Scientist: The starting design is a 73-residue minibinder against a phosphate ABC transporter substrate-binding protein from Moorena.

Target: MFRKVVTTIALIGILIPLWGCQNQSESQAKEVIVLGDIALNPSRKQRFQGVADYLAANLGQAGIGQGEVKIASDKETMAQWIKAGVVDLYMDSPYPAMYMVNQTGAKVILRRWKKGVAEYSTIFFARQDSGLKSLEDLKGKMLALEIPFSSSGYMFPLSHLMKAGMNPVEKGEANHQVPKNQVGYVFAGDDLNTVRWVLSKNVDAGATDSETFAGLSESQRSQLVVLAETNKFPRQVVVAAPDMDPKVLEEVKEVLMKMHKNKEGQEILQKFKKTAKFDQFPQEPKAALAQMEEYYELVQAGDK

Starting design: MFDEETFRNNRDKLRRLRDLMRELFDDDDDDDDGETLEDIFEEVFRDDPRMLNYYNDARFWRIFFKHYPVRRR

The predicted pose of the binder on its target:
């Protein structure tokens, strides 16, 4: 009883300082907003630090006064940090972003126009002398893709094929026979190498992002024909941790979306891989976010 | 021919290739001074002509990515 009374008196005394400390702590102690990235070199945080600092400078109403960047060496560590609320915001292309959503319950909240690009797609192509003319002509053929953890080089083309009923199947070598009820695929290691392997006849067709394809030399383009193009997806997205306070989240969205409307924000975004702006997903049609989720689920089911 | 044994026998160079690829793909910038994945591959394997040939070998990439996930940003 005396320990409880002393503890209660101490708690009452603590409550009085806590009541005053709560006012002082909110005026003195500021919350931190944390941006995450995956990189080998921690010095890469400098590219994100400008955006983190800008957010902190404009989120005073949310009680945020500092911006930090945390760099993970792998996606599993980043997922752990997002799930634990250690990282608040993560920005990436659709496939890595959906990995974080799936692992953590985080939410996709905005588009990021990296290098001024709102949306992009995957182009399927073949040699102009191959006789291939359409997506259906890939049945029984070998397709070169980029790398397994790529949006435009993996998720977009494979999910597009699956949605078309084309049955894509990974093969061990580029010269393996492909049954007529499949589209065989291999990884080329790079988007430009998908083009080289088509031109050198290592594979029947390739797939690469729409920007890489548009940037091919005249010599390369003259030897190729486009078979198909996927629908467009966001170039990059912003993902918010699942435990973020909804009021803070809405203020974060507003600050990011206005960032390009002033000179300071424009200068930071230029250094942030020439980001033109952040914006909301179009409501109508309710396509891009739903299609991202659909394509992620398709590629994960096919990966089994 | 590239296989799991060849992979194991070249792990130090293959880890360096992974690290350089991760840097290249993190720095996905149009202003790149022309360094390409082919350039990086040649740098890592400059003194090993058999390994240089694997740049164009789908079996190499399948085994490589089985062990070393690399993200395209």
């Amino acid at each position: 009883m005396f320990r409880k009374v002393v503890t209660t008196i101490a708690l009452i005394g603590i409550l009085i300082p806590l009541w005053g400390c709560q006012n002082q702590s909110e005026s003195q102690a500021k919350e931190v907003i944390v941006l995450g990235d995956i990189a080998l070199n921690p010095s890469r945080k400098q590219r994100f630090q400008g955006v983190a600092d800008y957010l902190a400078a404009n989120l005073g109403q949310a009680g945020i006064g500092q911006g930090e960047v945390k760099i993970a060496s792998d996606k599993e560590t980043m997922a752990q940090w997002i799930k634990a609320g250690v990282v608040d915001l993560y920005m990436d292309s659709p496939y890595p972003a959906m990995y974080m959503v799936n692992q953590t319950g985080a939410k996709v909240i905005l588009r990021r126009w990296k290098k001024g690009v709102a949306e992009y797609s995957t182009i399927f192509f073949a040699r102009q002398d191959s006789g291939l003319k359409s997506l259906e002509d890939l049945k029984g053929k070998m397709l070169a893709l980029e790398i397994p953890f790529s949006s435009s080089g993996y998720m977009f083309p494979l999910s597009h094929l699956m949605k078309a009923g084309m049955n894509p199947v990974e093969k061990g070598e580029a010269n393996h026979q492909v049954p007529k009820n499949q589209v065989g695929y291999v990884f080329a290691g790079d988007d430009l190498n998908t083009v080289r392997w088509v031109l050198s006849k290592n594979v029947d067709a390739g797939a690469t992002d729409s920007e890489t394809f548009a940037g091919l030399s005249e010599s390369q383009r003259s030897q190729l024909v486009v078979l198909a193009e996927t629908n467009k997806f966001p170039r990059q997205v912003v993902v918010a941790a699942p435990d973020m306070d909804p009021k803070v989240l809405e203020e974060v969205k507003e600050v990011l979306m206005k960032m390009h409307k002033n000179k300071e924000g424009q200068e930071i975004l230029q250094k942030f891989k020439k980001t033109a702006k952040f914006d909301q997903f179009p409501q109508e049609p309710k396509a891009a976010l739903a299609q991202m989720e659909e394509y992620y689920e398709l590629v994960q089911a096919g990966d089994k | 021919m590239f296989d799991e044994e060849t992979f194991r026998n070249n792990r130090d160079k293959l880890r360096r290739l992974r690290d350089l690829m991760r840097e290249l793909f993190d720095d996905d910038d149009d202003d790149d001074d022309g360094e390409t994945l082919e350039d990086i591959f040649e740098e890592v394997f400059r003194d090993d002509p058999r390994m240089l040939n694997y740049y164009n070998d789908a079996r190499f990439w399948r085994i490589f990515f089985k062990h070393y996930p690399v993200r395209r940003r």

How does it sit?

Colleague: Every structure and binding effect here is computed, not measured. The binder's helix 1 offers acidic side chains to target R47, K114 and K115. Helix 4 rests A58, W61 and F65 on a largely nonpolar surface that includes target I147, F187 and W197. The binder's tail, R71 to R73, reaches target D37, D92, E146 and D191.

Scientist: What does W61F do to the binder?

Colleague: It is predicted to be tolerated, with no real gain, so the parent sequence stays. Phenylalanine loses tryptophan's hydrogen bond to the target's A188 backbone but still covers F187, A188, G189 and W197. That suggests the packing matters more than the bond.

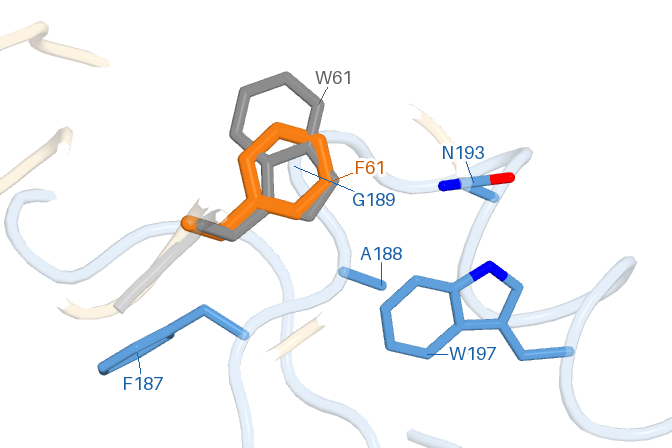
W61F beside target F187, A188 and W197, with the old side chain gray, the new one orange and target residues blue. Throughout, dashed lines are the polar contacts of just the one model drawn; the discussion ignores those that don't recur across predictions.

Scientist: And D30E+D32E+W61F+P69T?

Colleague: The modelled interface improves, and this becomes the parent sequence. Where proline had no lasting contact, T69 hydrogen-bonds to target K75 and lies against F149. Binder position 30 loses its salt bridge to target K115, position 32 remains unengaged, and F61 packs as before. Threonine is a plausible contributor, but its effect isn't isolated.

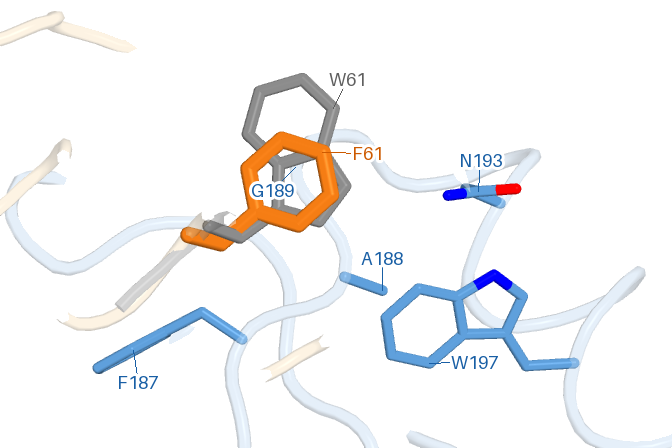
W61F amid target F187, A188, G189 and W197.

Scientist: What about R22M+D29V+N56Q?

Colleague: That variant is predicted to bind far worse, and it has no reliable placement. Binder R22 had leaned on target L40, while D29 and N56 only grazed the target. The contacts cannot tell us which mutation is responsible.

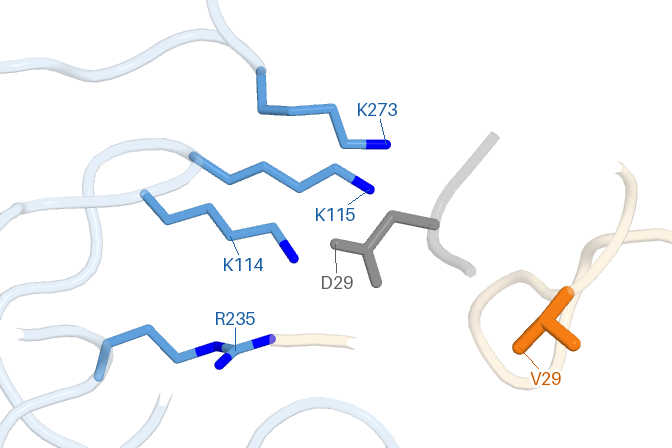
D29V near target K114, K115 and K273, with the variant laid onto the parent's pose.

Scientist: How does V70F fare?

Colleague: It is predicted to diminish binding. Valine sat against target I147, whereas the ring meets F149. Binder R71 also loses its hydrogen bond to target Y90, and binder R72 its backbone pairing with target F149. The extra bulk probably displaces the tail.

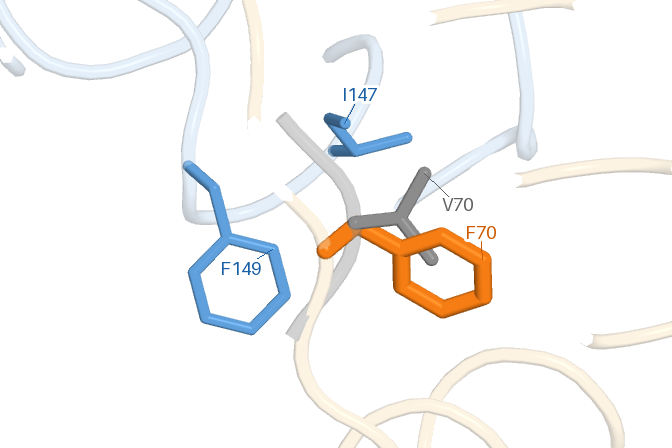
V70F beside target I147 and F149.

Scientist: What happens with N56D+F61S+T69P?

Colleague: The model makes it far less likely to bind and settles on no pose. Serine lacks the ring that covered target F187 and W197, and proline lacks the hydroxyl for bonding to target K75. Either loss could matter, as could the new charge at binder position 56.

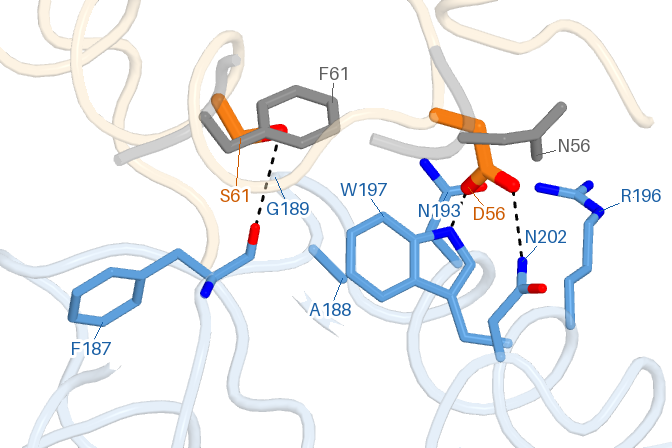
F61S and N56D with target F187, R196 and W197.

Scientist: And Y55D alone?

Colleague: It is predicted to be severely damaging, leaving the binder's placement uncertain. Tyrosine hydrogen-bonded to target N193 and lay against it and R196. A short, charged aspartate may be costly to shield from water there, even with that arginine nearby.

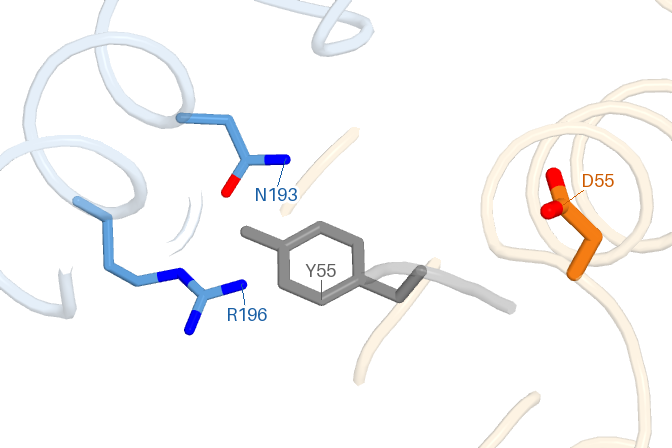
Y55D near target N193 and R196, with the variant superimposed on the parent's pose.

Scientist: What does F25N do?

Colleague: The modelled interface deteriorates. Phenylalanine packed against target I147 and D190, but the small, polar asparagine only brushes D190. Binder D27 also loses its salt bridge to target R47. New packing by binder M21 and D28 apparently cannot replace the nonpolar cover.

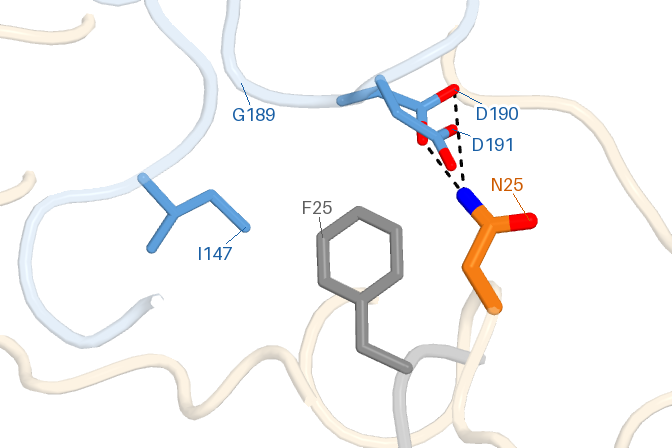
F25N beside target I147 and D190.

Scientist: How about E30L+Y55L+F65Y?

Colleague: Predicted binding is far worse. Binder L30 has no stable contact, and L55 stays against target R196 while bonding through its backbone to N193 and W197. Binder Y65 gains a hydrogen bond to the target's G189 backbone but leaves F187. Packing on target L40 and in the binder's tail also suffers. A hydroxyl may fit position 65 poorly, though the mutations aren't separated.

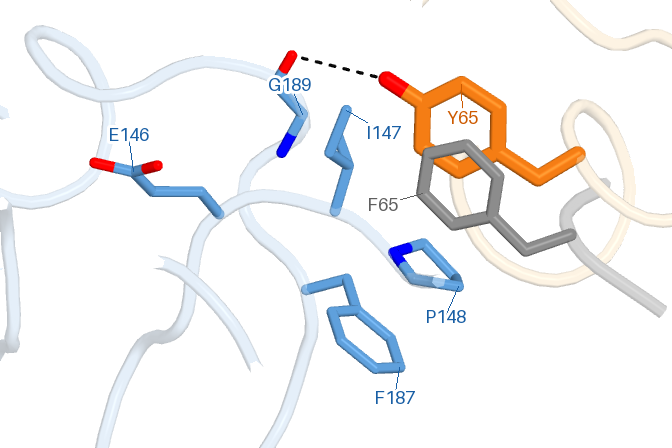
F65Y among target I147, P148, F187 and G189.

Scientist: And F25S+D57L+A58I?

Colleague: By the model, it is much less likely to bind, with no dependable pose. Serine removes the ring at binder position 25, as asparagine did. Isoleucine might also crowd alanine's place against target V186 and W197, whereas binder D57 had little contact to lose.

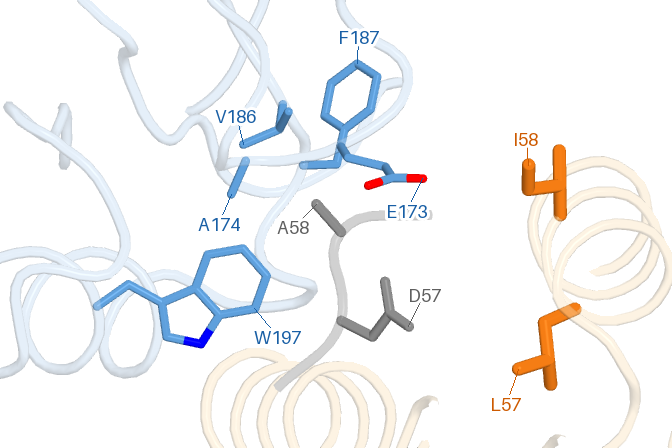
A58I and D57L near target A174, V186 and W197, with the variant overlaid on the parent's pose.

Scientist: What comes of R71Y?

Colleague: It is predicted to boost binding and joins the parent sequence. Arginine formed salt bridges with target D37 and D92. Tyrosine instead lies against target I38, D74, K75 and F149, hydrogen-bonding to the K75 backbone. Binder R73 takes over the bonds to target Y90 and the I38 backbone, so one arginine seems sufficient for that acidic site.

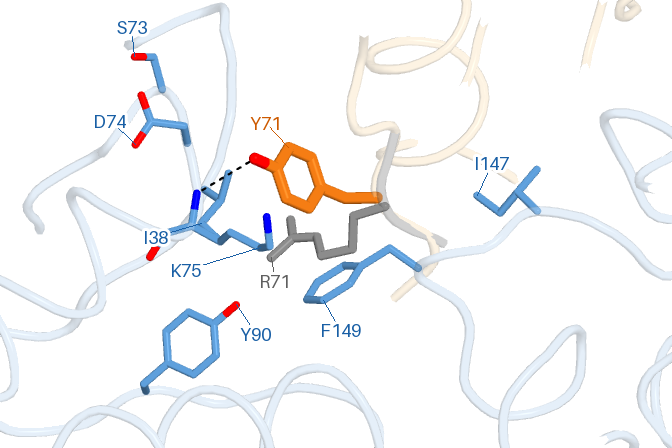
R71Y among target I38, D74, K75 and F149.

Scientist: What about D27Q+A58I+F61W+R72Q?

Colleague: This variant is predicted to bind worse. Binder Q72 still hydrogen-bonds to target E146 but cannot keep arginine's salt bridges to E146 and D191. Binder Q27 gives up target R47, which binder D28 picks up. The binder's I58 and W61 stay on much the same surface, so the tail's lost charge is a reasonable, unproven suspect.

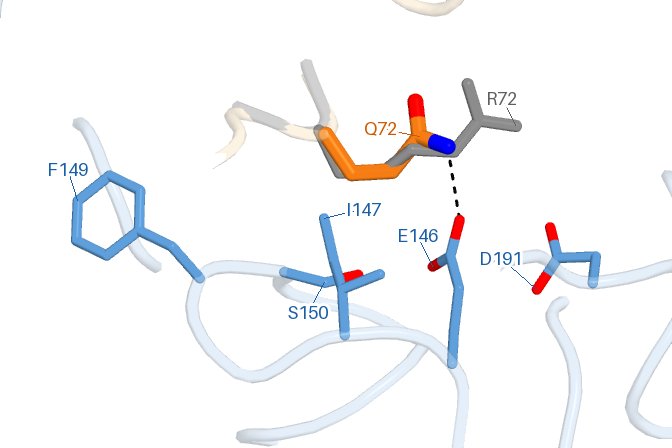
R72Q beside target E146, F149 and D191.

Scientist: And D28R+R50E+Y55L?

Colleague: Predicted binding is about unchanged, so the parent sequence stands. Binder position 28 switches its salt bridging from target K273 to D190 and D191. Binder position 50 stays out of contact. Leucine keeps the backbone hydrogen bond to target N193, suggesting that position 55 needs no ring.

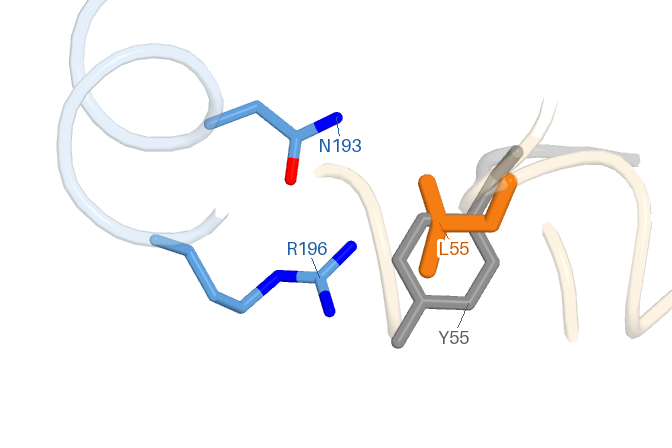
Y55L beside target N193 and R196.

Scientist: How does E30N+R72W+R73H do?

Colleague: It is predicted to be damaging. Binder W72 rests against target I147, D190 and D191 without arginine's salt bridges. Binder H73 only skims the site where arginine paired with target D37 and D92, and binder N30 loses target K273. All three mutations remove charge pairing, which plausibly explains the decline.

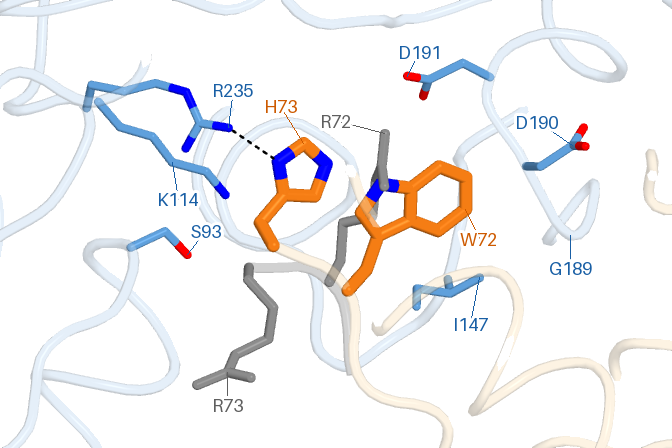
R72W and R73H with target I147, D190, D191 and R235.

Scientist: What does D27K+D28R+Y55R give?

Colleague: It is predicted to be advantageous and becomes the parent sequence. Binder K27 lets go of target R47, while binder D26 and E30 gain packing on target R44 and R47, respectively. Binder R55 keeps the backbone bond to target N193, and binder R28 trades target K273 for D190 and D191. That same trade brought no net gain with R50E+Y55L, so the benefit may depend on the combination.

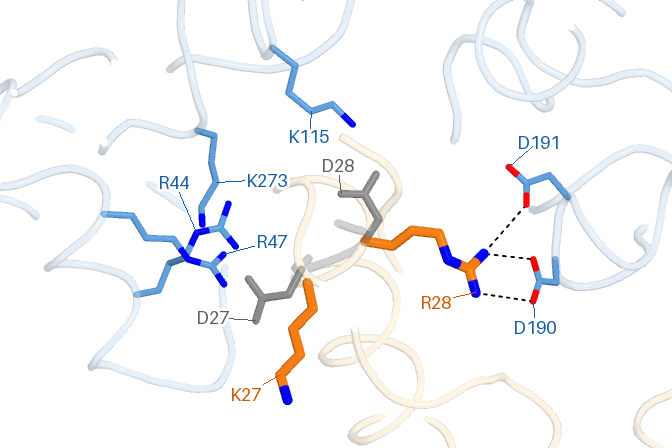
D28R and D27K with target R47, D190, D191 and K273.

Scientist: And M1H+D19N+R55N+R62W?

Colleague: It is predicted to diminish binding sharply, and no convincing pose emerges. Binder R62 had paired with target E170, which tryptophan cannot do by charge. Binder D19 and R55 had contacted target L40 and N193, while binder M1 was marginal. No single mutation can be blamed.

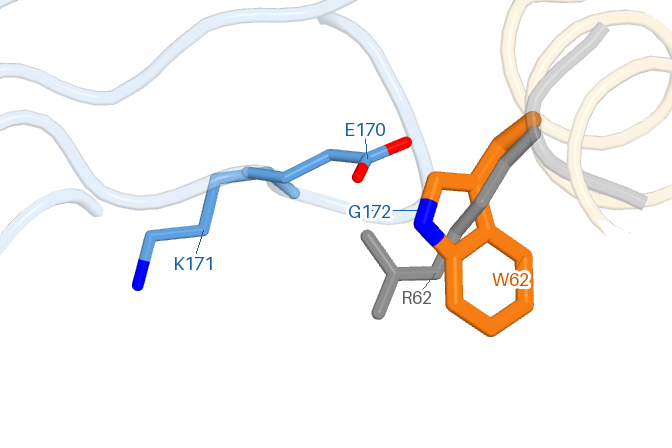
R62W beside target E170, K171 and G172.

Scientist: What about E30D+F65W+R72Y?

Colleague: The modelled interface deteriorates greatly. Binder Y72 hydrogen-bonds to target D191 but loses arginine's salt bridges and backbone pairing with target F149. Binder W65 no longer reaches target G189. Binder D30 forms salt bridges with target R47 and K273, but binder D26 loses its own to R47. Binder V70 and R73 lose contacts too, suggesting an unsettled tail.

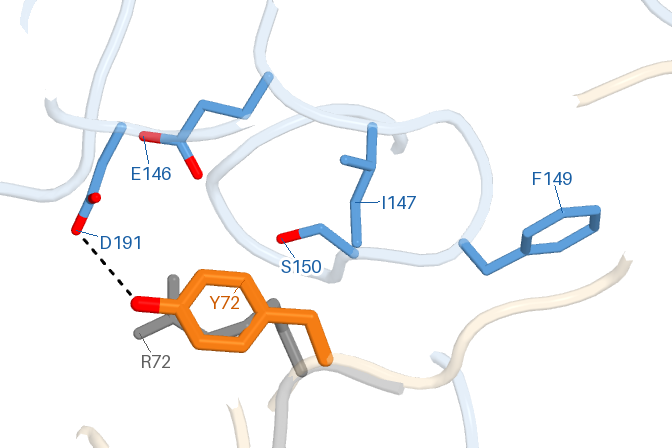
R72Y near target E146, F149 and D191.

Scientist: Which design is best overall?

Colleague: The one carrying D27K+D28R+D30E+D32E+Y55R+W61F+P69T+R71Y. It is predicted to bind far better than the start, with a confidently modelled interface.

Final design: MFDEETFRNNRDKLRRLRDLMRELFDKRDEDEDGETLEDIFEEVFRDDPRMLNYRNDARFFRIFFKHYTVYRR

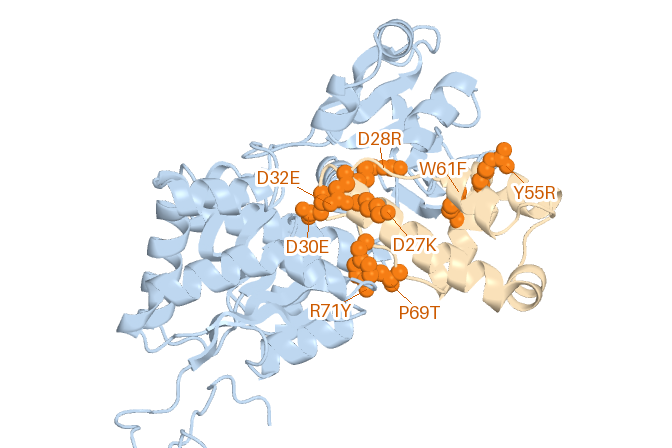
The final complex, with the target pale blue, the binder pale orange and side chains that differ from the start as orange spheres.

Scientist: So what does this target want from a binder?

Colleague: The predictions favor nonpolar cover over target I147, F187 and W197, supplied by binder F25, F65 and either phenylalanine or tryptophan at 61. In the tail, they favor compact V70, tyrosine at 71, and arginines at 72 and 73 facing the target's acids. In the best design, binder D26 and E32 meet target R47, while binder R28 faces target D190 and D191, so charge appears to need local matching.

They disfavor a small polar residue at binder position 25, aspartate at 55 and a bulky ring at 70. Replacing binder R62, F65, R72 or R73 also looks risky, though that evidence comes only from combined mutations.